# Designing an antibody Fv against CloN5

The binder covers a patch of helices and loops on CloN5, a clorobiocin biosynthesis protein from Actinomycetes. This surface is rich in aspartate and glutamate, with nonpolar side chains scattered among them.

Target sequence, possibly one domain of the protein: MIDEYRSELVKFVGEEFLSESERADLDAETPLLEAGILDSLRVAVLLNFIREELGVNVPLARLDMRNFADIATLAAMLADLAPVRSGGAA

Starting antibody Fv: VH: QVQLVQSGAEVKKPGASVKVSCKASGYTSTLATNHWVRQAPGQGLEWMGRIIPRGGVAKYAPRLQDRVTMTRDTSTSTVYMELSSLRSEDTAVYYCASSGGGLMYWGQGTTVTVSS VL: DVVMTQSPLSLPVTLGQPASISCKSSQSLVYSDGDYYFNWFQQRPGQSPRRLIYQISKRSPGVPDRFSGSGSGTDFTLKISRVEAEDVGVYYCLQKVDYLQLFGQGTRLEIK

Predicted complex (target, then binder):
Amino acid sequence: MIDEYRSELVKFVGEEFLSESERADLDAETPLLEAGILDSLRVAVLLNFIREELGVNVPLARLDMRNFADIATLAAMLADLAPVRSGGAA
Amino acid sequence: QVQLVQSGAEVKKPGASVKVSCKASGYTSTLATNHWVRQAPGQGLEWMGRIIPRGGVAKYAPRLQDRVTMTRDTSTSTVYMELSSLRSEDTAVYYCASSGGGLMYWGQGTTVTVSS
Amino acid sequence: DVVMTQSPLSLPVTLGQPASISCKSSQSLVYSDGDYYFNWFQQRPGQSPRRLIYQISKRSPGVPDRFSGSGSGTDFTLKISRVEAEDVGVYYCLQKVDYLQLFGQGTRLEIK
Repeated sequence: MIDEYRSELVKFVGEEFLSESERADLDAETPLLEAGILDSLRVAVLLNFIREELGVNVPLARLDMRNFADIATLAAMLADLAPVRSGGAA
Repeated sequence: QVQLVQSGAEVKKPGASVKVSCKASGYTSTLATNHWVRQAPGQGLEWMGRIIPRGGVAKYAPRLQDRVTMTRDTSTSTVYMELSSLRSEDTAVYYCASSGGGLMYWGQGTTVTVSS
Repeated sequence: DVVMTQSPLSLPVTLGQPASISCKSSQSLVYSDGDYYFNWFQQRPGQSPRRLIYQISKRSPGVPDRFSGSGSGTDFTLKISRVEAEDVGVYYCLQKVDYLQLFGQGTRLEIK
């Protein structure tokens, strides 16, 4: 589950926020805030993707910018918050 | 193929400064994170800090943060590490490393010798 | 502050035999800050370091599958299933905490 979140987030951030030439260097450890990839507007765009495509609602208490520092941290938060929709059973 | 080529060996006196360069070839992105790691003779690896060329933002190890400065020149794909107020214990091989896209590359190392 | 402690510091191994290297952190490494950012590095004699393992257990490109990483929390392990002559060198664990990169002290692997 957390690997799925990381993969989906890398894809979305790369496609929506980066030029094609930059995408190859994006990974889950890329410092999104420090590199200027995320700002308050783009966090809102990202939260909408997370809700609509990943099925996770991020509560207001978790909207600490430290949780958006990189994709690995963000994916860990999503895995902690995730509902039971992805139970993994056959 | 990504290559990191560092500037040549330096001999310095205590109290001087040294600036080591690290030039990347084989990719054009400024998104990769550039680290500096040093290794004193016979010792382990010590992380010094890192810079993200896209934003120019640097973060340093607390032990060194009063003496180290990291900068970049994105037009030449080069990052720099400058260490001031040198002491004999700063004698080490200084490595640059670049990470991004799940990959990591290391420079060849730059020997800095601080002696009176 | 967090300290990464490796054991053993010296590891003589017979060719073809397994080897195991431990790395322990001085405090629990919750994933949001810790487990994802755990790495193993190899430094062969006279060479620059290279990353062997990232994200606890993922091998970097070109790393043989005889290398494996595992662990969680405070305890992490690098295993080499069958040691080869080219594996001689020093192995370092690395933990990222916030922006800090914290190396273990190294484990010297030698062929006896």

Numbering runs sequentially along each chain, rather than by an antibody convention. All structures and binding changes here are computed, and none has been checked by measurement. Each design makes swaps in the parent sequence, the best so far, and is compared with it.

## Design 1: heavy-chain A58->T/G100->A/G102->P

Problem: Heavy-chain A58 has no lasting target contact. In CDR-H3, G100 grazes target D25 and D27, and the G102 backbone hydrogen-bonds to D27. What do threonine, alanine and proline do here?

Solution: Predicted binding is far weaker, with no reliable pose. Proline lacks a backbone NH and may break the bond to D27, though no swap is tested alone.

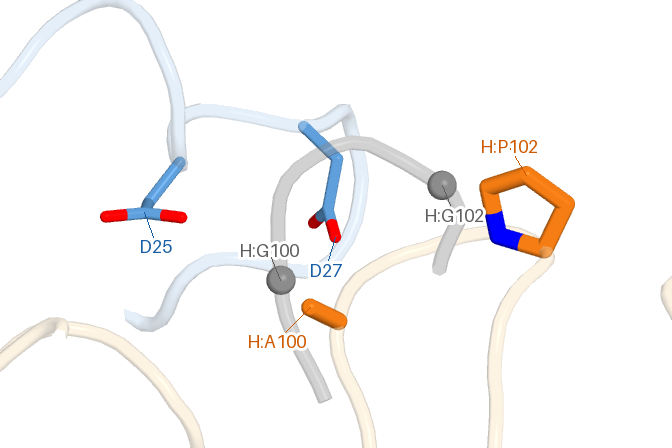
Heavy-chain G100->A/G102->P near target D25 and D27, with old side chains gray, new ones orange and target residues blue. In every panel, a dashed line is a polar contact in that particular model; a bond that most other predictions lack is treated as absent in the text.

## Design 2: heavy-chain I52->L

Problem: Heavy-chain I52, in CDR-H2, rests against target P31 and A35. How does its isomer fare?

Solution: Predicted affinity decreases sharply, and the complex cannot be placed with confidence. The contacts do not explain so large an effect.

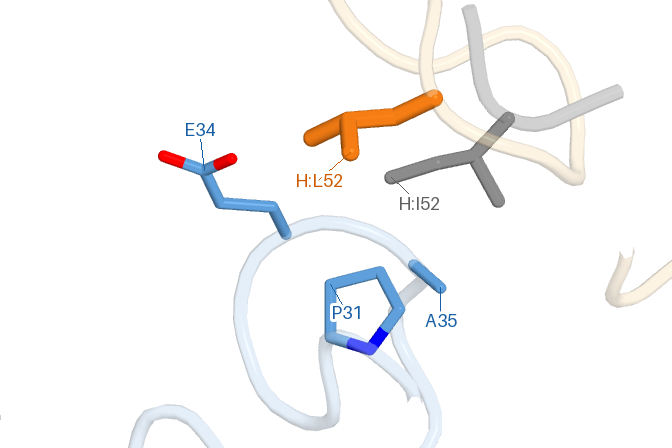
Heavy-chain I52->L beside target P31, E34 and A35.

## Design 3: light-chain S32->E

Problem: Light-chain S32, in CDR-L1, only brushes target A76. What does glutamate do here?

Solution: The predicted effect is strongly negative, and no dependable pose emerges. An already acidic surface may repel the added charge.

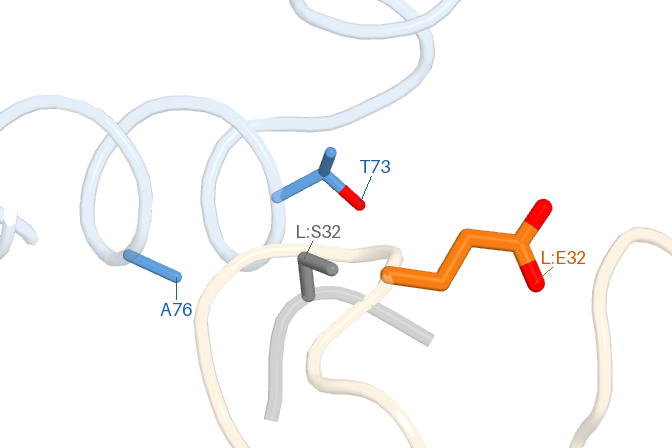
Light-chain S32->E, laid onto the parent's pose, near target T73 and A76.

## Design 4: heavy-chain R50->K/I52->L and light-chain Y31->F

Problem: Heavy-chain R50 forms a salt bridge with target E34, and I52 meets P31 and A35. Light-chain Y31 grazes target A76. How do these conservative swaps combine?

Solution: Predicted binding is much weaker, and the pose is uncertain. I52->L alone gives a similar result in this parent, so the other swaps cannot be judged.

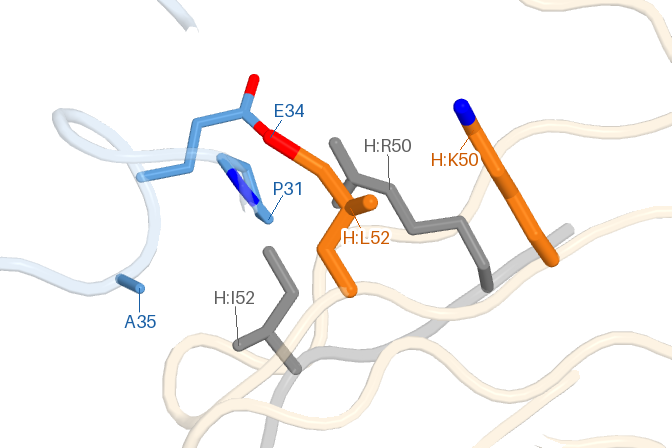
Heavy-chain R50->K/I52->L with target P31, E34 and A35.

## Design 5: heavy-chain Y27->F

Problem: Heavy-chain Y27, in CDR-H1, makes slight contact with target D25. Does its hydroxyl matter?

Solution: Predicted affinity is essentially unchanged, and the parent stays. F27 has no persistent contact, suggesting that the original touch contributes little.

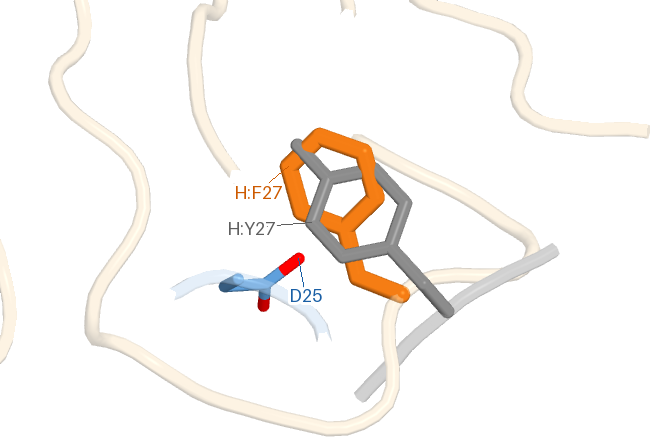
Heavy-chain Y27->F near target D25.

## Design 6: light-chain Y37->F

Problem: Light-chain Y37, in CDR-L1, lies against target E29 and A72 and hydrogen-bonds to D70 and T73. Does this hydroxyl matter?

Solution: Predicted affinity decreases greatly, leaving no trustworthy pose. Phenylalanine keeps the ring but cannot make the hydroxyl's hydrogen bonds, which probably anchor the light chain.

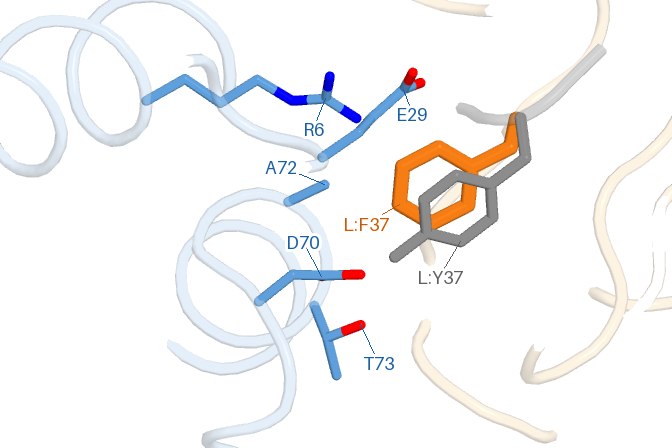
Light-chain Y37->F among target R6, E29, D70, A72 and T73.

## Design 7: heavy-chain L31->V/R54->Y and light-chain Q55->K

Problem: Heavy-chain L31 nestles among target L18, D25, L26, T30 and I37. Heavy-chain R54 pairs with target E22 and hydrogen-bonds to the A35 backbone, while light-chain Q55 skims target R6. What follows from changing all three?

Solution: The predicted effect is heavily negative, with no settled pose. Valine's shorter reach, the loss of arginine's charge and a lysine near target R6 could each contribute.

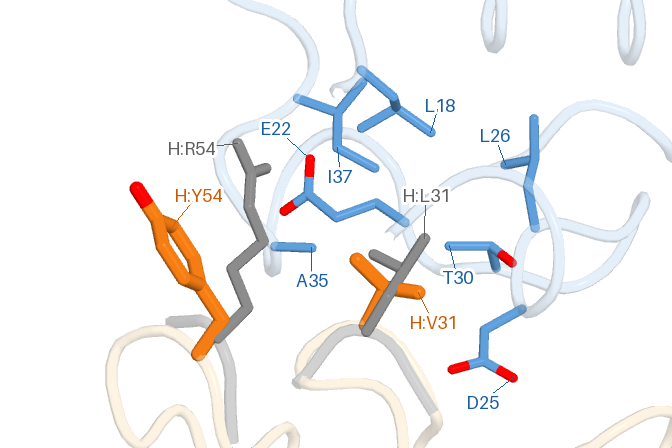
Heavy-chain L31->V/R54->Y, laid onto the parent's pose, with target L18, E22, D25, L26, A35 and I37.

## Design 8: heavy-chain S29->R/G100->A and light-chain K96->R

Problem: Heavy-chain S29 touches and hydrogen-bonds to target D25, and heavy-chain G100 grazes D25 and D27. Light-chain K96, in CDR-L3, forms a salt bridge with target D70. What do larger side chains bring?

Solution: Predicted affinity increases, and this becomes the parent sequence. Heavy-chain R29 forms a salt bridge with target D25, A100 presses against the same aspartate, and light-chain R96 keeps the bridge to D70. Charge pairing and closer packing may both help, but the credit cannot be divided.

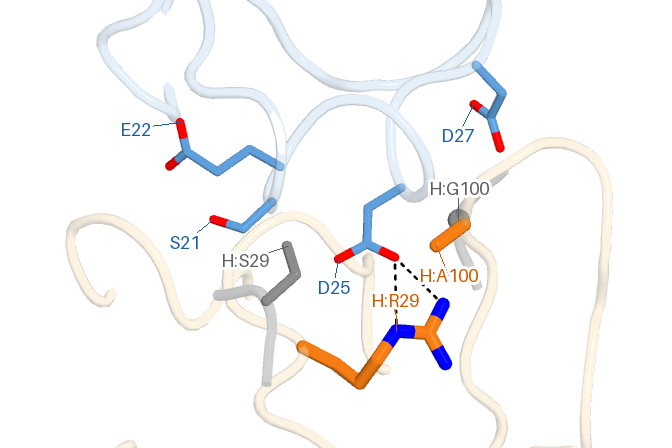
Heavy-chain S29->R/G100->A beside target S21, E22, D25 and D27.

## Design 9: heavy-chain G102->K

Problem: Heavy-chain G102 hydrogen-bonds through its backbone to target D27. How does a positive side chain fare near this acid?

Solution: Predicted binding is weaker. K102 makes no lasting contact, and heavy-chain G101 loses its backbone bond to target D25. Light-chain K58 also leaves the like-charged target R6, without rescuing the design. The loop probably needs glycine's small size or flexibility, consistent with the proline design.

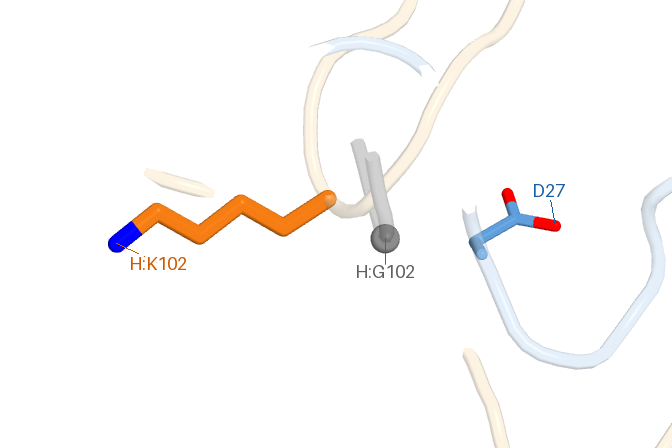
Heavy-chain G102->K near target D27.

## Design 10: heavy-chain R54->M/G101->K and light-chain Y36->E

Problem: Heavy-chain R54 engages target E22 and A35, and the heavy-chain G101 backbone bonds to D25 and D27. Light-chain Y36 leans on target R6 and A72. What happens when the charges are rearranged?

Solution: Predicted affinity decreases steeply, and the pose becomes unreliable. Methionine cannot form the E22 salt bridge, lysine may distort CDR-H3, and glutamate removes an aromatic surface. Any could be responsible.

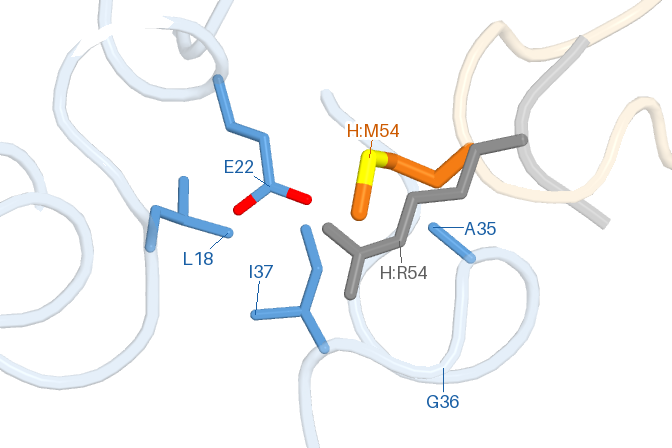
Heavy-chain R54->M with target L18, E22, A35, G36 and I37.

## Design 11: heavy-chain G55->N

Problem: Heavy-chain G55, in CDR-H2, has no regular contact with the target. What does asparagine change?

Solution: The predicted effect is positive, and the swap joins the parent sequence. N55 hydrogen-bonds to the backbone of target E34 and A35 and rests against A35, while heavy-chain K59 gains a salt bridge with E34. The short amide seems well suited to this exposed backbone.

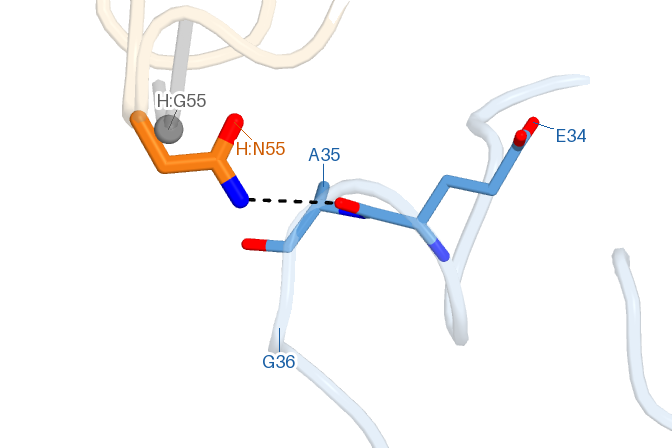
Heavy-chain G55->N beside target E34, A35 and G36.

## Design 12: heavy-chain R29->S/T30->S and light-chain Y36->F

Problem: In the current parent, heavy-chain R29 only grazes target D25, while T30 hydrogen-bonds to it through backbone and side chain. Light-chain Y36 touches target I2. How do smaller residues compare?

Solution: Predicted binding is about the same, so the parent stays. Heavy-chain S29 bonds to target D25, S30 merely brushes E22, and light-chain F36 lies against target R6, A28, E29 and A72. Gains and losses may cancel.

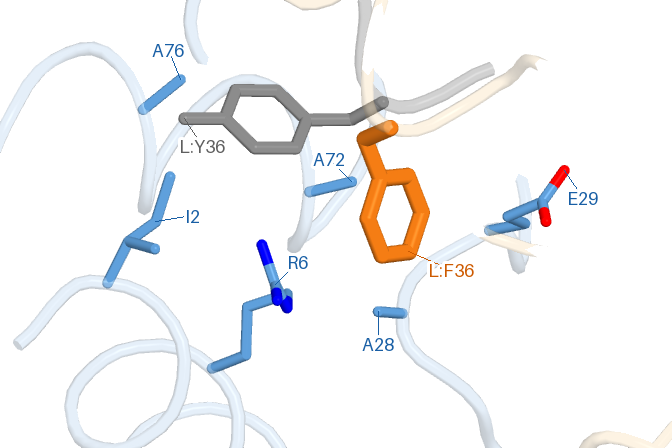
Light-chain Y36->F with target I2, R6, A28, E29, A72 and A76.

## Design 13: heavy-chain L31->D

Problem: Heavy-chain L31 now sits against target L18, E22, D25 and I37, with a backbone hydrogen bond to D25. What does a charged residue of similar size do?

Solution: Predicted binding is far weaker. D31 lies near the like-charged target D25, and heavy-chain A100, G101 and G102 lose their hold on D25 and D27. Repulsion and lost nonpolar packing probably unseat CDR-H3 as well.

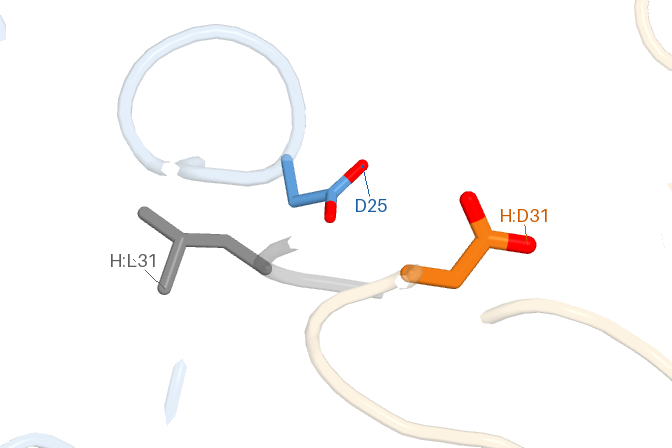
Heavy-chain L31->D near target D25, with the parent laid onto the new pose.

## Design 14: heavy-chain R29->S/I52->L/L103->Q

Problem: Heavy-chain R29 skims target D25, I52 meets P31, E34 and A35, and L103, in CDR-H3, has no stable contact. How does this combination fare?

Solution: Predicted affinity increases, and all three swaps are carried forward. S29 touches target E22 and hydrogen-bonds to D25, L52 keeps isoleucine's partners, and Q103 stays clear of the target. Heavy-chain T28 gains a bond to the target S21 backbone, L31 trades target L18 for L26, and T30 loses its backbone bond to D25.

A resettled CDR-H1 may explain the gain, though no swap is isolated. Given Design 2, the effect of I52->L apparently depends on the surrounding sequence.

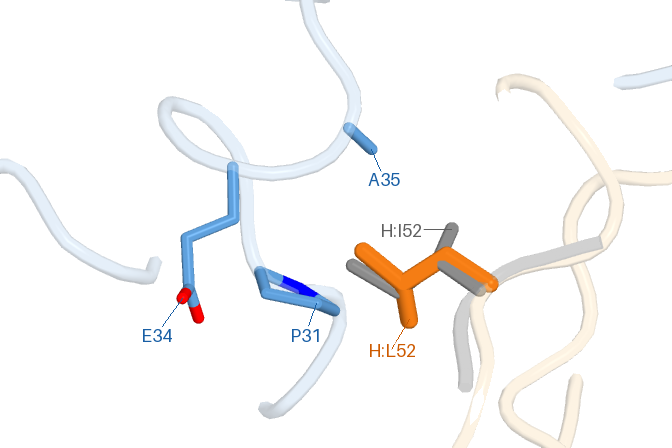
Heavy-chain I52->L against target P31, E34 and A35.

## Design 15: light-chain S32->M

Problem: Light-chain S32 just reaches target A76. What does a long, uncharged side chain do?

Solution: The predicted effect is neutral, and the parent is kept. M32 meets target M77 and light-chain D33 gains contact with A76, to no evident benefit. Glutamate's earlier cost may therefore reflect charge more than size, although the parents differ.

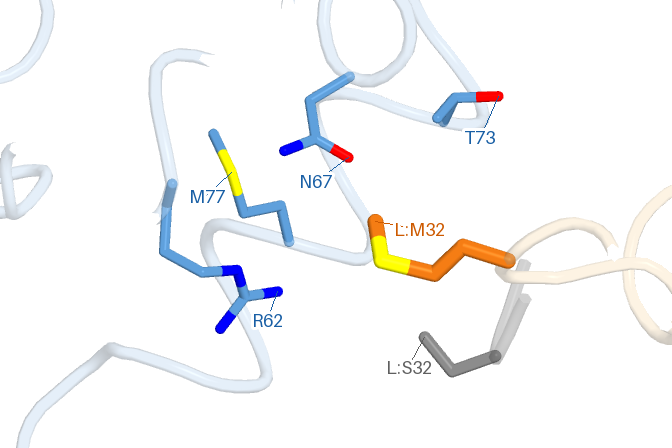
Light-chain S32->M with target R62, N67, T73 and M77, with the parent laid onto the new pose.

## Design 16: heavy-chain T30->S

Problem: Heavy-chain T30 now has no persistent target contact. Does its methyl group matter?

Solution: Predicted affinity decreases. S30 grazes target E22, heavy-chain S29 shifts its packing from E22 to D25, and T28 loses its bond to target S21. Threonine may help shape the loop in this parent, whereas serine comes with no net loss among the swaps of Design 12.

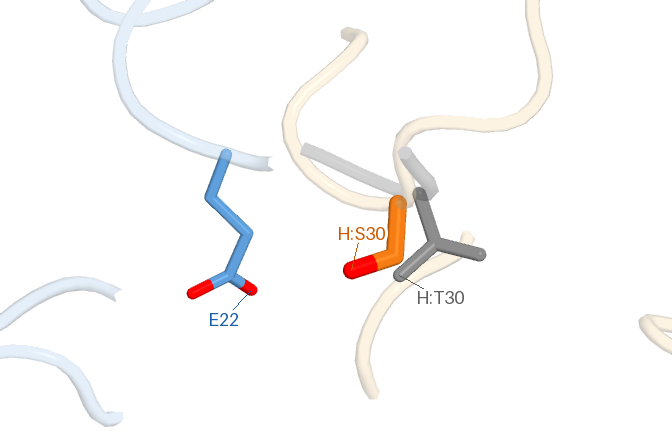
Heavy-chain T30->S near target E22.

## Design 17: heavy-chain S29->G/R54->E and light-chain Y36->F

Problem: Heavy-chain S29 touches target E22 and bonds to D25, R54 engages E22 and the A35 backbone, and light-chain Y36 brushes target R6. What is the net effect of these swaps?

Solution: Predicted binding is much weaker. Heavy-chain G29 and E54 keep only faint contact with target D25 and A35, respectively. Heavy-chain T28, L31 and N55 lose interactions with target S21, L26 and A35. Light-chain F36 settles against target R6, A28, E29 and A72 but does not compensate. Charge reversal near target E22 is a plausible, unisolated cause.

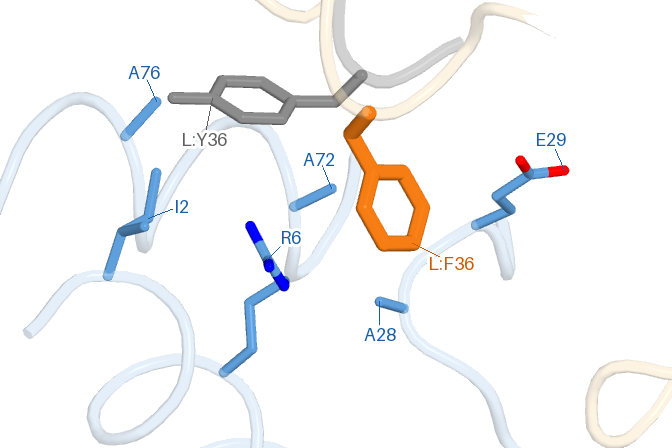
Light-chain Y36->F among target I2, R6, A28, E29, A72 and A76.

## The final design

Design 14 is the best overall, with a confidently modelled interface and far stronger predicted binding than the start. It carries heavy-chain I52->L/G55->N/G100->A/L103->Q and light-chain K96->R.

Final sequence: VH: QVQLVQSGAEVKKPGASVKVSCKASGYTSTLATNHWVRQAPGQGLEWMGRILPRNGVAKYAPRLQDRVTMTRDTSTSTVYMELSSLRSEDTAVYYCASSAGGQMYWGQGTTVTVSS VL: DVVMTQSPLSLPVTLGQPASISCKSSQSLVYSDGDYYFNWFQQRPGQSPRRLIYQISKRSPGVPDRFSGSGSGTDFTLKISRVEAEDVGVYYCLQRVDYLQLFGQGTRLEIK

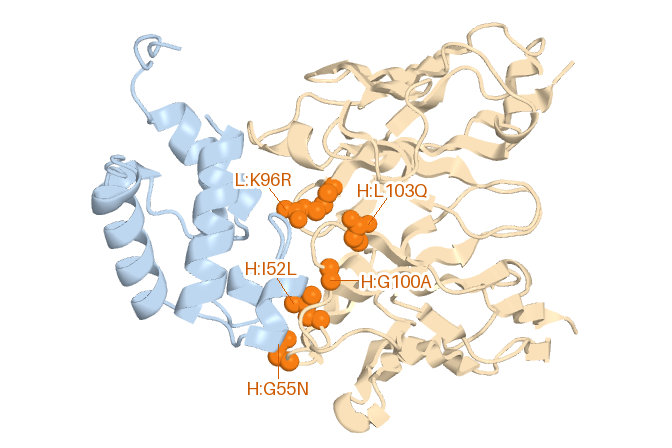
The final complex, with the target pale blue, the binder pale orange and side chains that differ from the start as orange spheres.

## What this target wants

The predictions favor positive side chains placed to meet the target's acids: heavy-chain R54 at E22, heavy-chain R50 and K59 at E34, and light-chain R96 at D70. Every design replacing heavy-chain R54 fares much worse, though always with other swaps present.

They also favor hydrogen bonds from the light-chain Y37 hydroxyl to target D70 and T73, and from heavy-chain N55 to the backbone of target E34 and A35. Heavy-chain L31 supplies nonpolar packing near target L26 and I37. Small residues at heavy-chain 100 to 102 keep the loop close to target D25 and D27, while heavy-chain T30 appears to support the contacts of T28 and S29.

The predictions argue against acids at heavy-chain 31 or light-chain 32, removal of the light-chain Y37 hydroxyl, and replacement of heavy-chain G102, even with a charge that looks complementary.